Q: The target is a late embryogenesis abundant protein from Fibrobacterota, possibly just one domain of it.

Target sequence: MKTEIAAICDAATDQGGKLNMLGVFDYIEANLPVVIPRCSIVFRIRYARSEIGKHQLRVTLENPFDDKEIFPPIETSVVFAPFPPAMDSAAVNLILNLNRFRVEKSGKYLLHLRIDEIVVDVTLPLYVRDLLPHEPDPKIS

Starting minibinder: NDDYLDIEIQITFPYKKYPPEFLVLFSAAALALLQNDDDDDRKYEYEVDAYVIEDEGSNTVTFIIKIRIWDLSDDDE

Co-folded model of the target and the binder:
Amino acid sequence: MKTEIAAICDAATDQGGKLNMLGVFDYIEANLPVVIPRCSIVFRIRYARSEIGKHQLRVTLENPFDDKEIFPPIETSVVFAPFPPAMDSAAVNLILNLNRFRVEKSGKYLLHLRIDEIVVDVTLPLYVRDLLPHEPDPKIS
Amino acid sequence: NDDYLDIEIQITFPYKKYPPEFLVLFSAAALALLQNDDDDDRKYEYEVDAYVIEDEGSNTVTFIIKIRIWDLSDDDE
């Protein structure tokens, strides 16, 4: 089982198994706190015939501060479907659309996708910068 | 309270008629996992809707879970 695509973007659609992605990014610069009205997280996973069947999916978002999670871990079972005998593998498209995604502090956020614990283990960074941060005392001469 | 997050999960496979139990397992697993938070002090309220879209033109099936999450912890300030 292999990850072919992993990205954060402004929008994504699946058009009959064809994946469309608009505005792939890994960086936000805004006056915080900000509410992002909509963004999408996209994975395309290639699986072999031996991997048809039930798998465990886990999606988490780590924040740079320890006060609370932005959302609880999402854990679910997924069934990877059969495919025609002429193919030796197939792909599944996973689109997570986030609406009203609130970002309160600057830092490095880590988005994780895991399938069956370690069979797929993908991490996407998201860097967030406050346009008007409180400046620490400079150490320059 | 308007403080919520919406998550929509779309999973698209080549079209095959799934036995009905696959649909039930998918919906039940998603609901159960969202109710198992690991914070001893956290309160979440969830709205969950799940459905399937079949497209005969492309021979695909798409499983959709829509989740709305409110953090109802007693310190919302």

A: All structures and effects described here come from prediction, not measurement, and real binding may differ.

Q: The first trial makes Leu5→Ile, Pro14→Ser and Ala30→Phe in the binder. Leu5 rests on target Phe71, Pro14 has no stable contact, and Ala30 grazes target Thr76. What happens?

A: A predicted gain, and this becomes the baseline. Ile5 reaches target Phe101 as well as Phe71, while Ser14 and Phe30 make only faint contact. Isoleucine and serine may suit the binder's first strand better, but the credit cannot be divided.

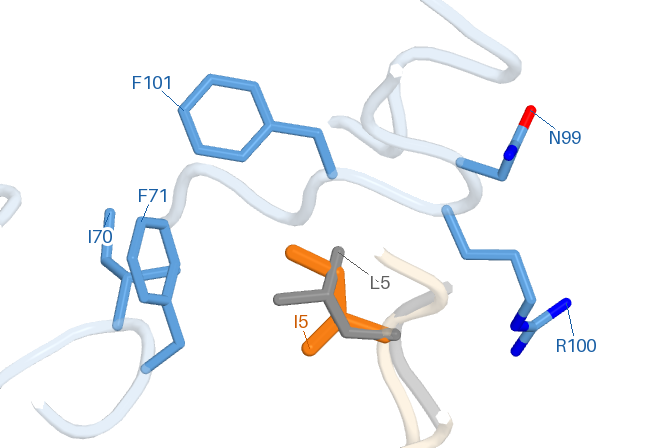
Leu5→Ile near target Phe71 and Phe101, with the old side chain gray, the new one orange and target residues blue. These views use one predicted model apiece and draw its polar contacts as dashes; some don't hold up in repeat predictions, and the text doesn't count them.

Q: What about Thr60→Ala, where the binder's third strand meets target Gly16?

A: It is predicted to impair binding and is dropped. Alanine still meets Gly16, but binder Ile5 and Phe13 lose contacts. Threonine's branched side chain probably supports the strand better.

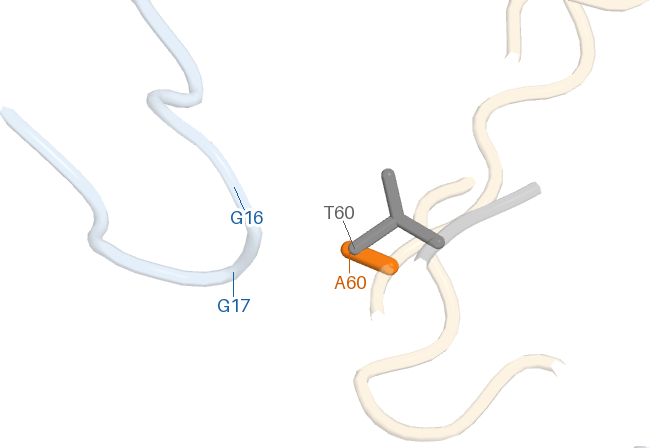
Thr60→Ala beside target Gly16 and Gly17.

Q: And Ser27→Asn, at a binder helix position with no lasting target contact?

A: The prediction is essentially unchanged, so the baseline stays. Asparagine finds no steady partner here either.

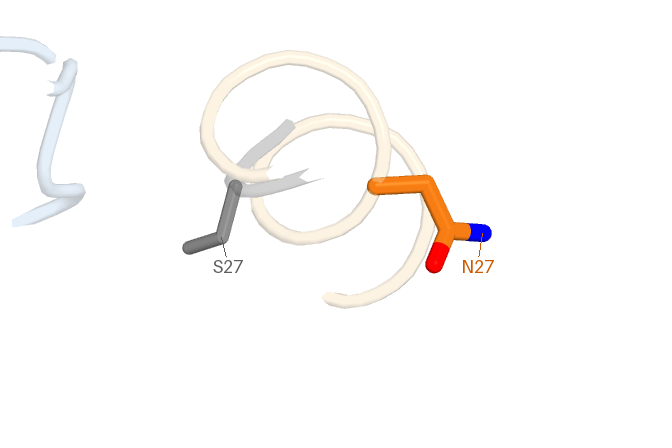
Ser27→Asn, with the old binder overlaid on the new pose and no target residue close enough to draw.

Q: Suppose Ser27→Asn comes with Tyr15→Phe and Pro19→Ile. Binder Tyr15 lies against target Phe83, Pro84 and Met87, while Pro19, like Ser27, has no regular partner.

A: Together they are predicted to improve binding, and all are carried forward. Phe15 keeps the tyrosine's contacts, Ile19 reaches target Ala81, and Asn27 now hydrogen-bonds to the backbone of target Val79. Binder Tyr18 also settles against target Phe83, Pro84 and Pro85. Fuller coverage of this nonpolar loop may explain the gain, since Asn27 alone makes no difference.

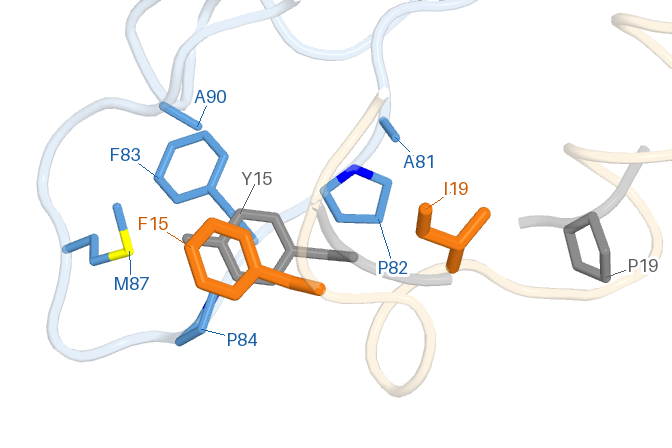
Tyr15→Phe and Pro19→Ile near target Ala81, Phe83, Pro84 and Met87.

Q: Next come Tyr18→Leu, Asn27→Glu and Tyr46→Met. Binder Tyr18 and Asn27 make the contacts just described, and Tyr46, in the second strand, touches target Pro72.

A: The result is a predicted loss, so none is kept. Leu18 reaches only target Pro82, and Glu27 and Met46 hold no steady contact. Aromatic rings stack well on prolines, and glutamate lacks asparagine's hydrogen-bond donor, so any of these changes could contribute.

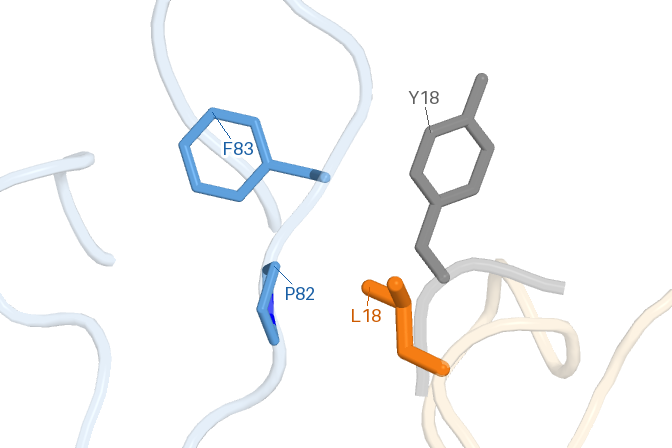
Tyr18→Leu near target Pro82 and Phe83, with the old binder overlaid on the new pose.

Q: How do Ile9→Trp, Phe13→Arg and Ile19→Trp fare? Binder Ile9 touches target Leu96, Ile19 touches Ala81, and Phe13 nestles among target Tyr47, Val78, Phe80, Ala81 and Val92.

A: They are predicted to be severely damaging and are discarded. Trp9 spreads to more target residues, including Leu57 and Val59, but Trp19 loses its hold. Arg13 hydrogen-bonds to the target's Val79 backbone, yet of the old partners it retains only Val92. A charge in this hydrophobic pocket is a likely cost, though it is not tested alone.

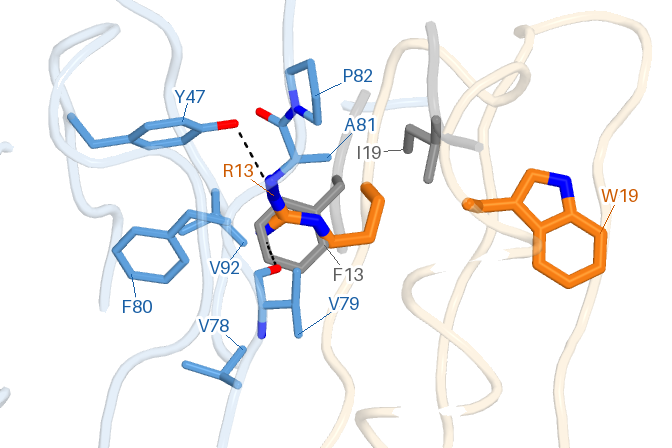
Phe13→Arg and Ile19→Trp near target Tyr47, Val78 to Pro82, and Val92.

Q: What of Asp2→Glu, Asp6→His and Pro20→Ile? Binder Asp2 brushes target Arg100, Asp6 pairs backbones with target Asn99, and Pro20 leans on target Pro82.

A: A large predicted loss leaves the baseline in place. His6 preserves the backbone bond, but Glu2 and Ile20 lose contact and the binder shifts on the target. Proline may have been holding its loop in shape, although the cause is not isolated.

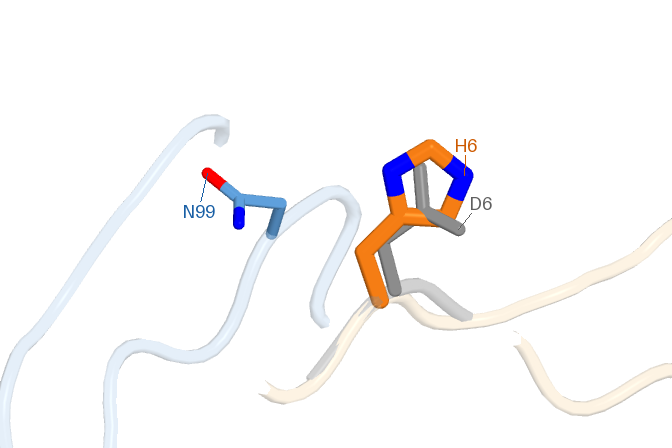
Asp6→His beside target Asn99.

Q: Another trial combines Ser14→His, Phe15→Met and Ile69→Val. Binder Ser14 skims target Gly17 and Pro82, Phe15 covers target Phe83, Pro84 and Met87, and Ile69 meets target Pro72.

A: Predicted binding falls sharply, and the set is rejected. His14 lies against Gly17 and Val69 still meets Pro72, but Met15 misses Phe83, and binder Phe13 and Tyr18 shed contacts. Losing the ring at position 15 may loosen the surrounding patch.

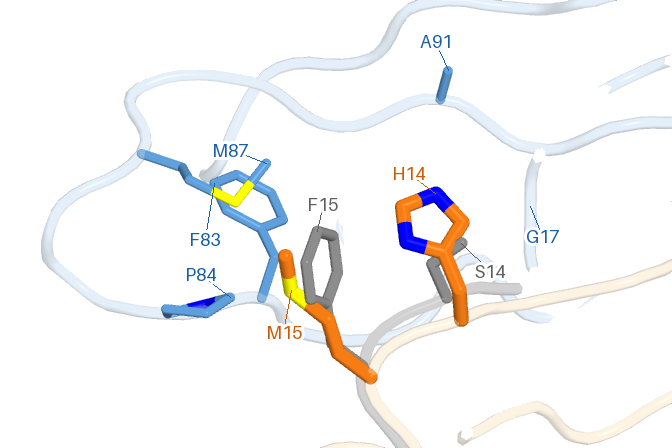
Phe15→Met and Ser14→His near target Gly17, Phe83, Pro84 and Met87.

Q: And Phe15→Leu alone, at that same binder position against target Phe83, Pro84 and Met87?

A: This is predicted to impair binding, so Phe15 stays. Leucine also misses Phe83, and the hydrogen bond from binder Thr12 to target Asp14 disappears. Being hydrophobic seems insufficient here without the reach of an aromatic ring.

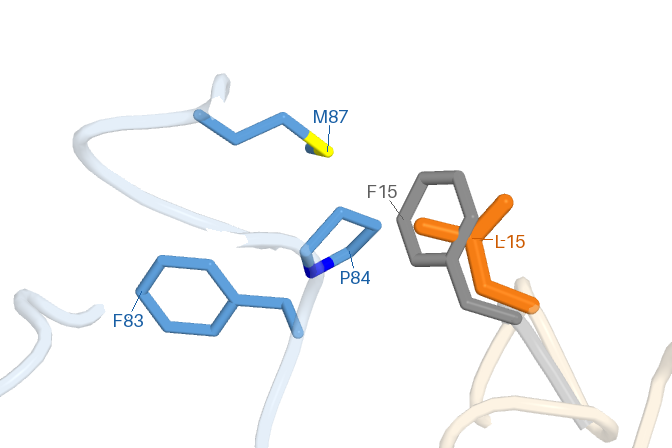
Phe15→Leu near target Phe83, Pro84 and Met87.

Q: Now take Asp6→Gln, Tyr18→Trp and Tyr44→Lys. Binder Asp6 bonds to target Asn99 through the backbone, Tyr18 covers target Phe83 to Pro85, and Tyr44 hydrogen-bonds to target Glu69 and touches Pro72.

A: They are predicted to be tolerated, without displacing the baseline. Gln6 keeps the backbone bond and Trp18 covers the same residues, suggesting that another large ring can serve. Lys44 only grazes Glu69, with no evident net cost.

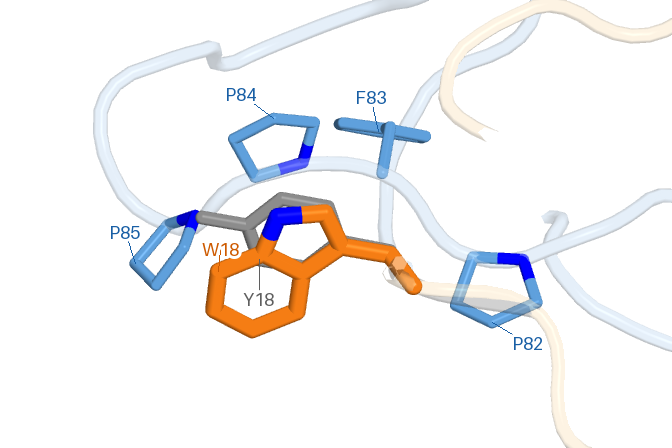
Tyr18→Trp beside target Pro82 to Pro85.

Q: What follows from Phe15→Val, Tyr18→Phe and Leu34→Asn? The binder's two rings cover the target's Phe83 loop, and Leu34 touches target Thr76.

A: A heavy predicted loss, and nothing is retained. Val15 holds only Phe83, Phe18 only Pro84, and Asn34 has no steady partner, while the binder moves on the target. Smaller side chains probably leave the loop poorly covered, though Leu34→Asn may share the blame.

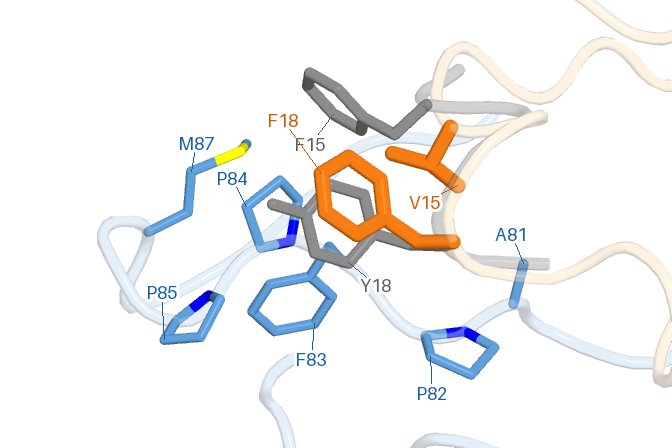
Phe15→Val and Tyr18→Phe near target Ala81 to Pro85 and Met87.

Q: How about Ile67→Met, where the binder's third strand touches target Ile74?

A: It is predicted to be advantageous and joins the baseline. Met67 only brushes Ile74. Elsewhere, binder Ile5 picks up target Phe101 and Pro20 leaves target Pro82. These contacts do not explain the gain.

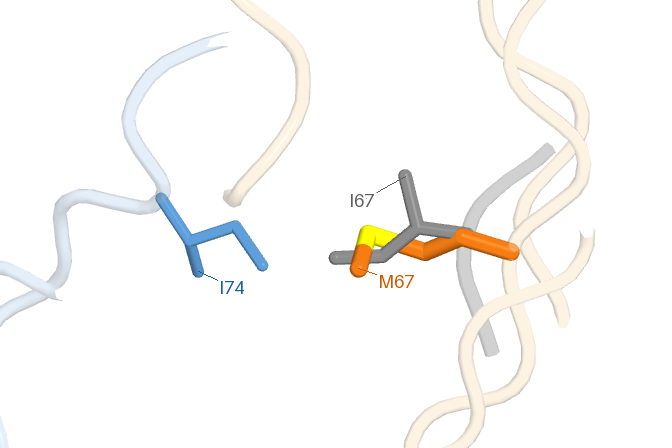
Ile67→Met beside target Ile74.

Q: And Glu8→Asp? Binder Glu8 holds target Asn97 by a backbone pairing and a further hydrogen bond.

A: The predicted effect is neutral, and Glu8 remains. Aspartate loses the extra bond but keeps the backbone pairing, which appears to matter more.

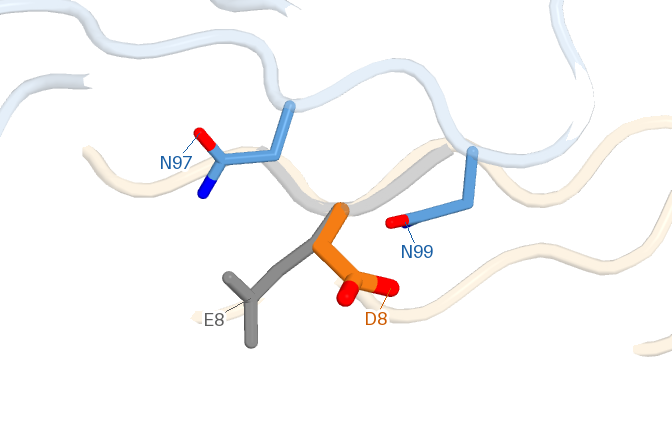
Glu8→Asp near target Asn97 and Asn99.

Q: Consider Ile9→Val, Leu34→Tyr and Ser58→Thr. Binder Ile9 lightly touches target Ile74, Ile95 and Leu96, Leu34 rests on target Ile74 and Thr76, and Ser58 meets target Gly16.

A: Predicted binding holds level, so the baseline stands. Val9 contacts Leu96, Thr58 stays at Gly16, and Tyr34 moves to target Glu75, hydrogen-bonding to its backbone. That may simply trade one contact for another.

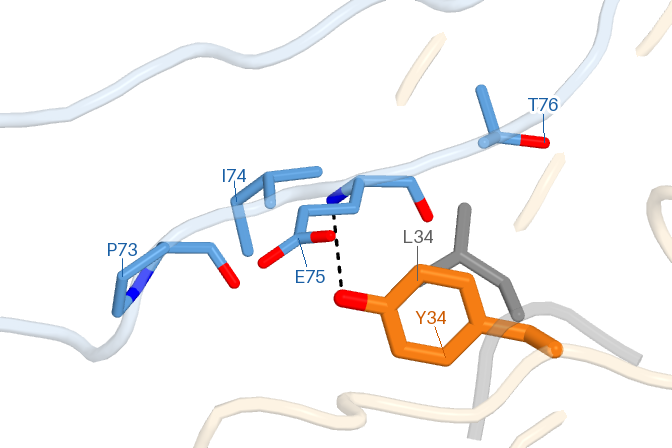
Leu34→Tyr near target Pro73 to Thr76.

Q: What if Leu34→Tyr and Ser58→Thr, replacing those same contacts, come with Phe26→Glu? Phe26, in the binder's helix, has no consistent partner.

A: Neither gain nor loss is predicted, and they are set aside. Glu26 touches target Val79, Tyr34 lies against Glu75 without the hydrogen bond, and Thr58 keeps Gly16. These positions appear fairly permissive.

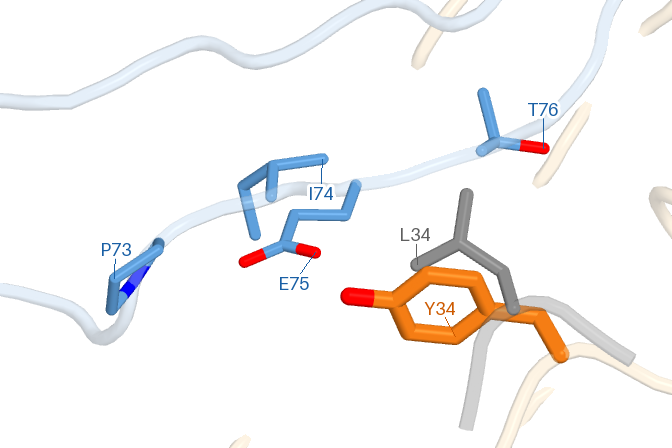
Leu34→Tyr alongside target Ile74, Glu75 and Thr76.

Q: And Asp2→Glu, Glu8→Asp and Ser58→Thr together? Binder Asp2 makes a backbone hydrogen bond to target Arg100, Glu8 bonds to target Asn97, and Ser58 touches target Gly16.

A: They are predicted to be tolerated but are not adopted. The backbone bonds and the Gly16 contact survive, probably because they depend little on these side chains.

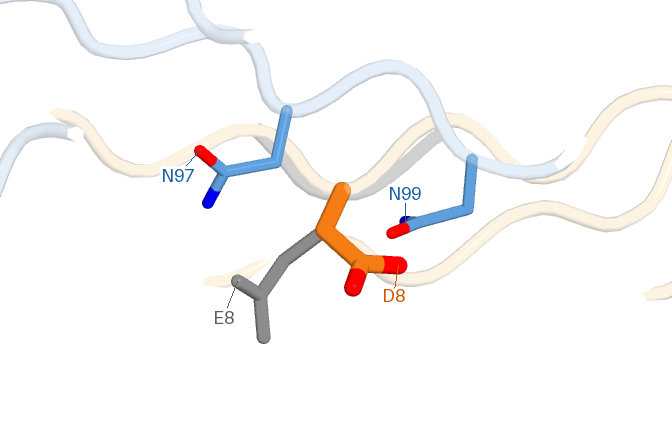
Glu8→Asp next to target Asn97 and Asn99.

Q: Which design comes out best overall?

A: The baseline carrying Leu5→Ile, Pro14→Ser, Tyr15→Phe, Pro19→Ile, Ser27→Asn, Ala30→Phe and Ile67→Met. It shows a large predicted gain over the start, with a confidently modelled interface.

Final sequence: NDDYIDIEIQITFSFKKYIPEFLVLFNAAFLALLQNDDDDDRKYEYEVDAYVIEDEGSNTVTFIIKMRIWDLSDDDE

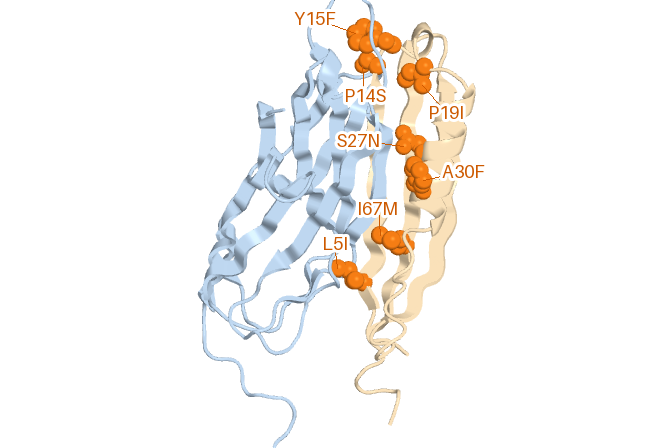
The final complex, with the target pale blue, the binder pale orange and side chains that differ from the start as orange spheres.

Q: What does this target want from a binder?

A: The predictions favor a strand whose positions 6, 8, 10 and 12 pair backbones with target Asn99, Asn97, Ile95 and Asn93, with some side-chain freedom at 6 and 8. Between and beside them, hydrophobic binder residues Ile5, Ile7, Ile11 and Phe13 cover the target's nonpolar surface, from Phe71 and Phe101 to Phe80 and Val92.

Against the target's Phe83 loop, they favor an aromatic ring at binder position 15 and tyrosine or tryptophan at 18. Binder Ile19, Asn27 and Phe30 extend the interface around target Val79 and Ala81, and methionine is preferred at 67 for unclear reasons.

The clearest predicted liabilities are a nonaromatic side chain at binder position 15 and alanine at 60. Arginine at 13, leucine at 18 and replacing Pro20 also look risky, though each appears only alongside other changes.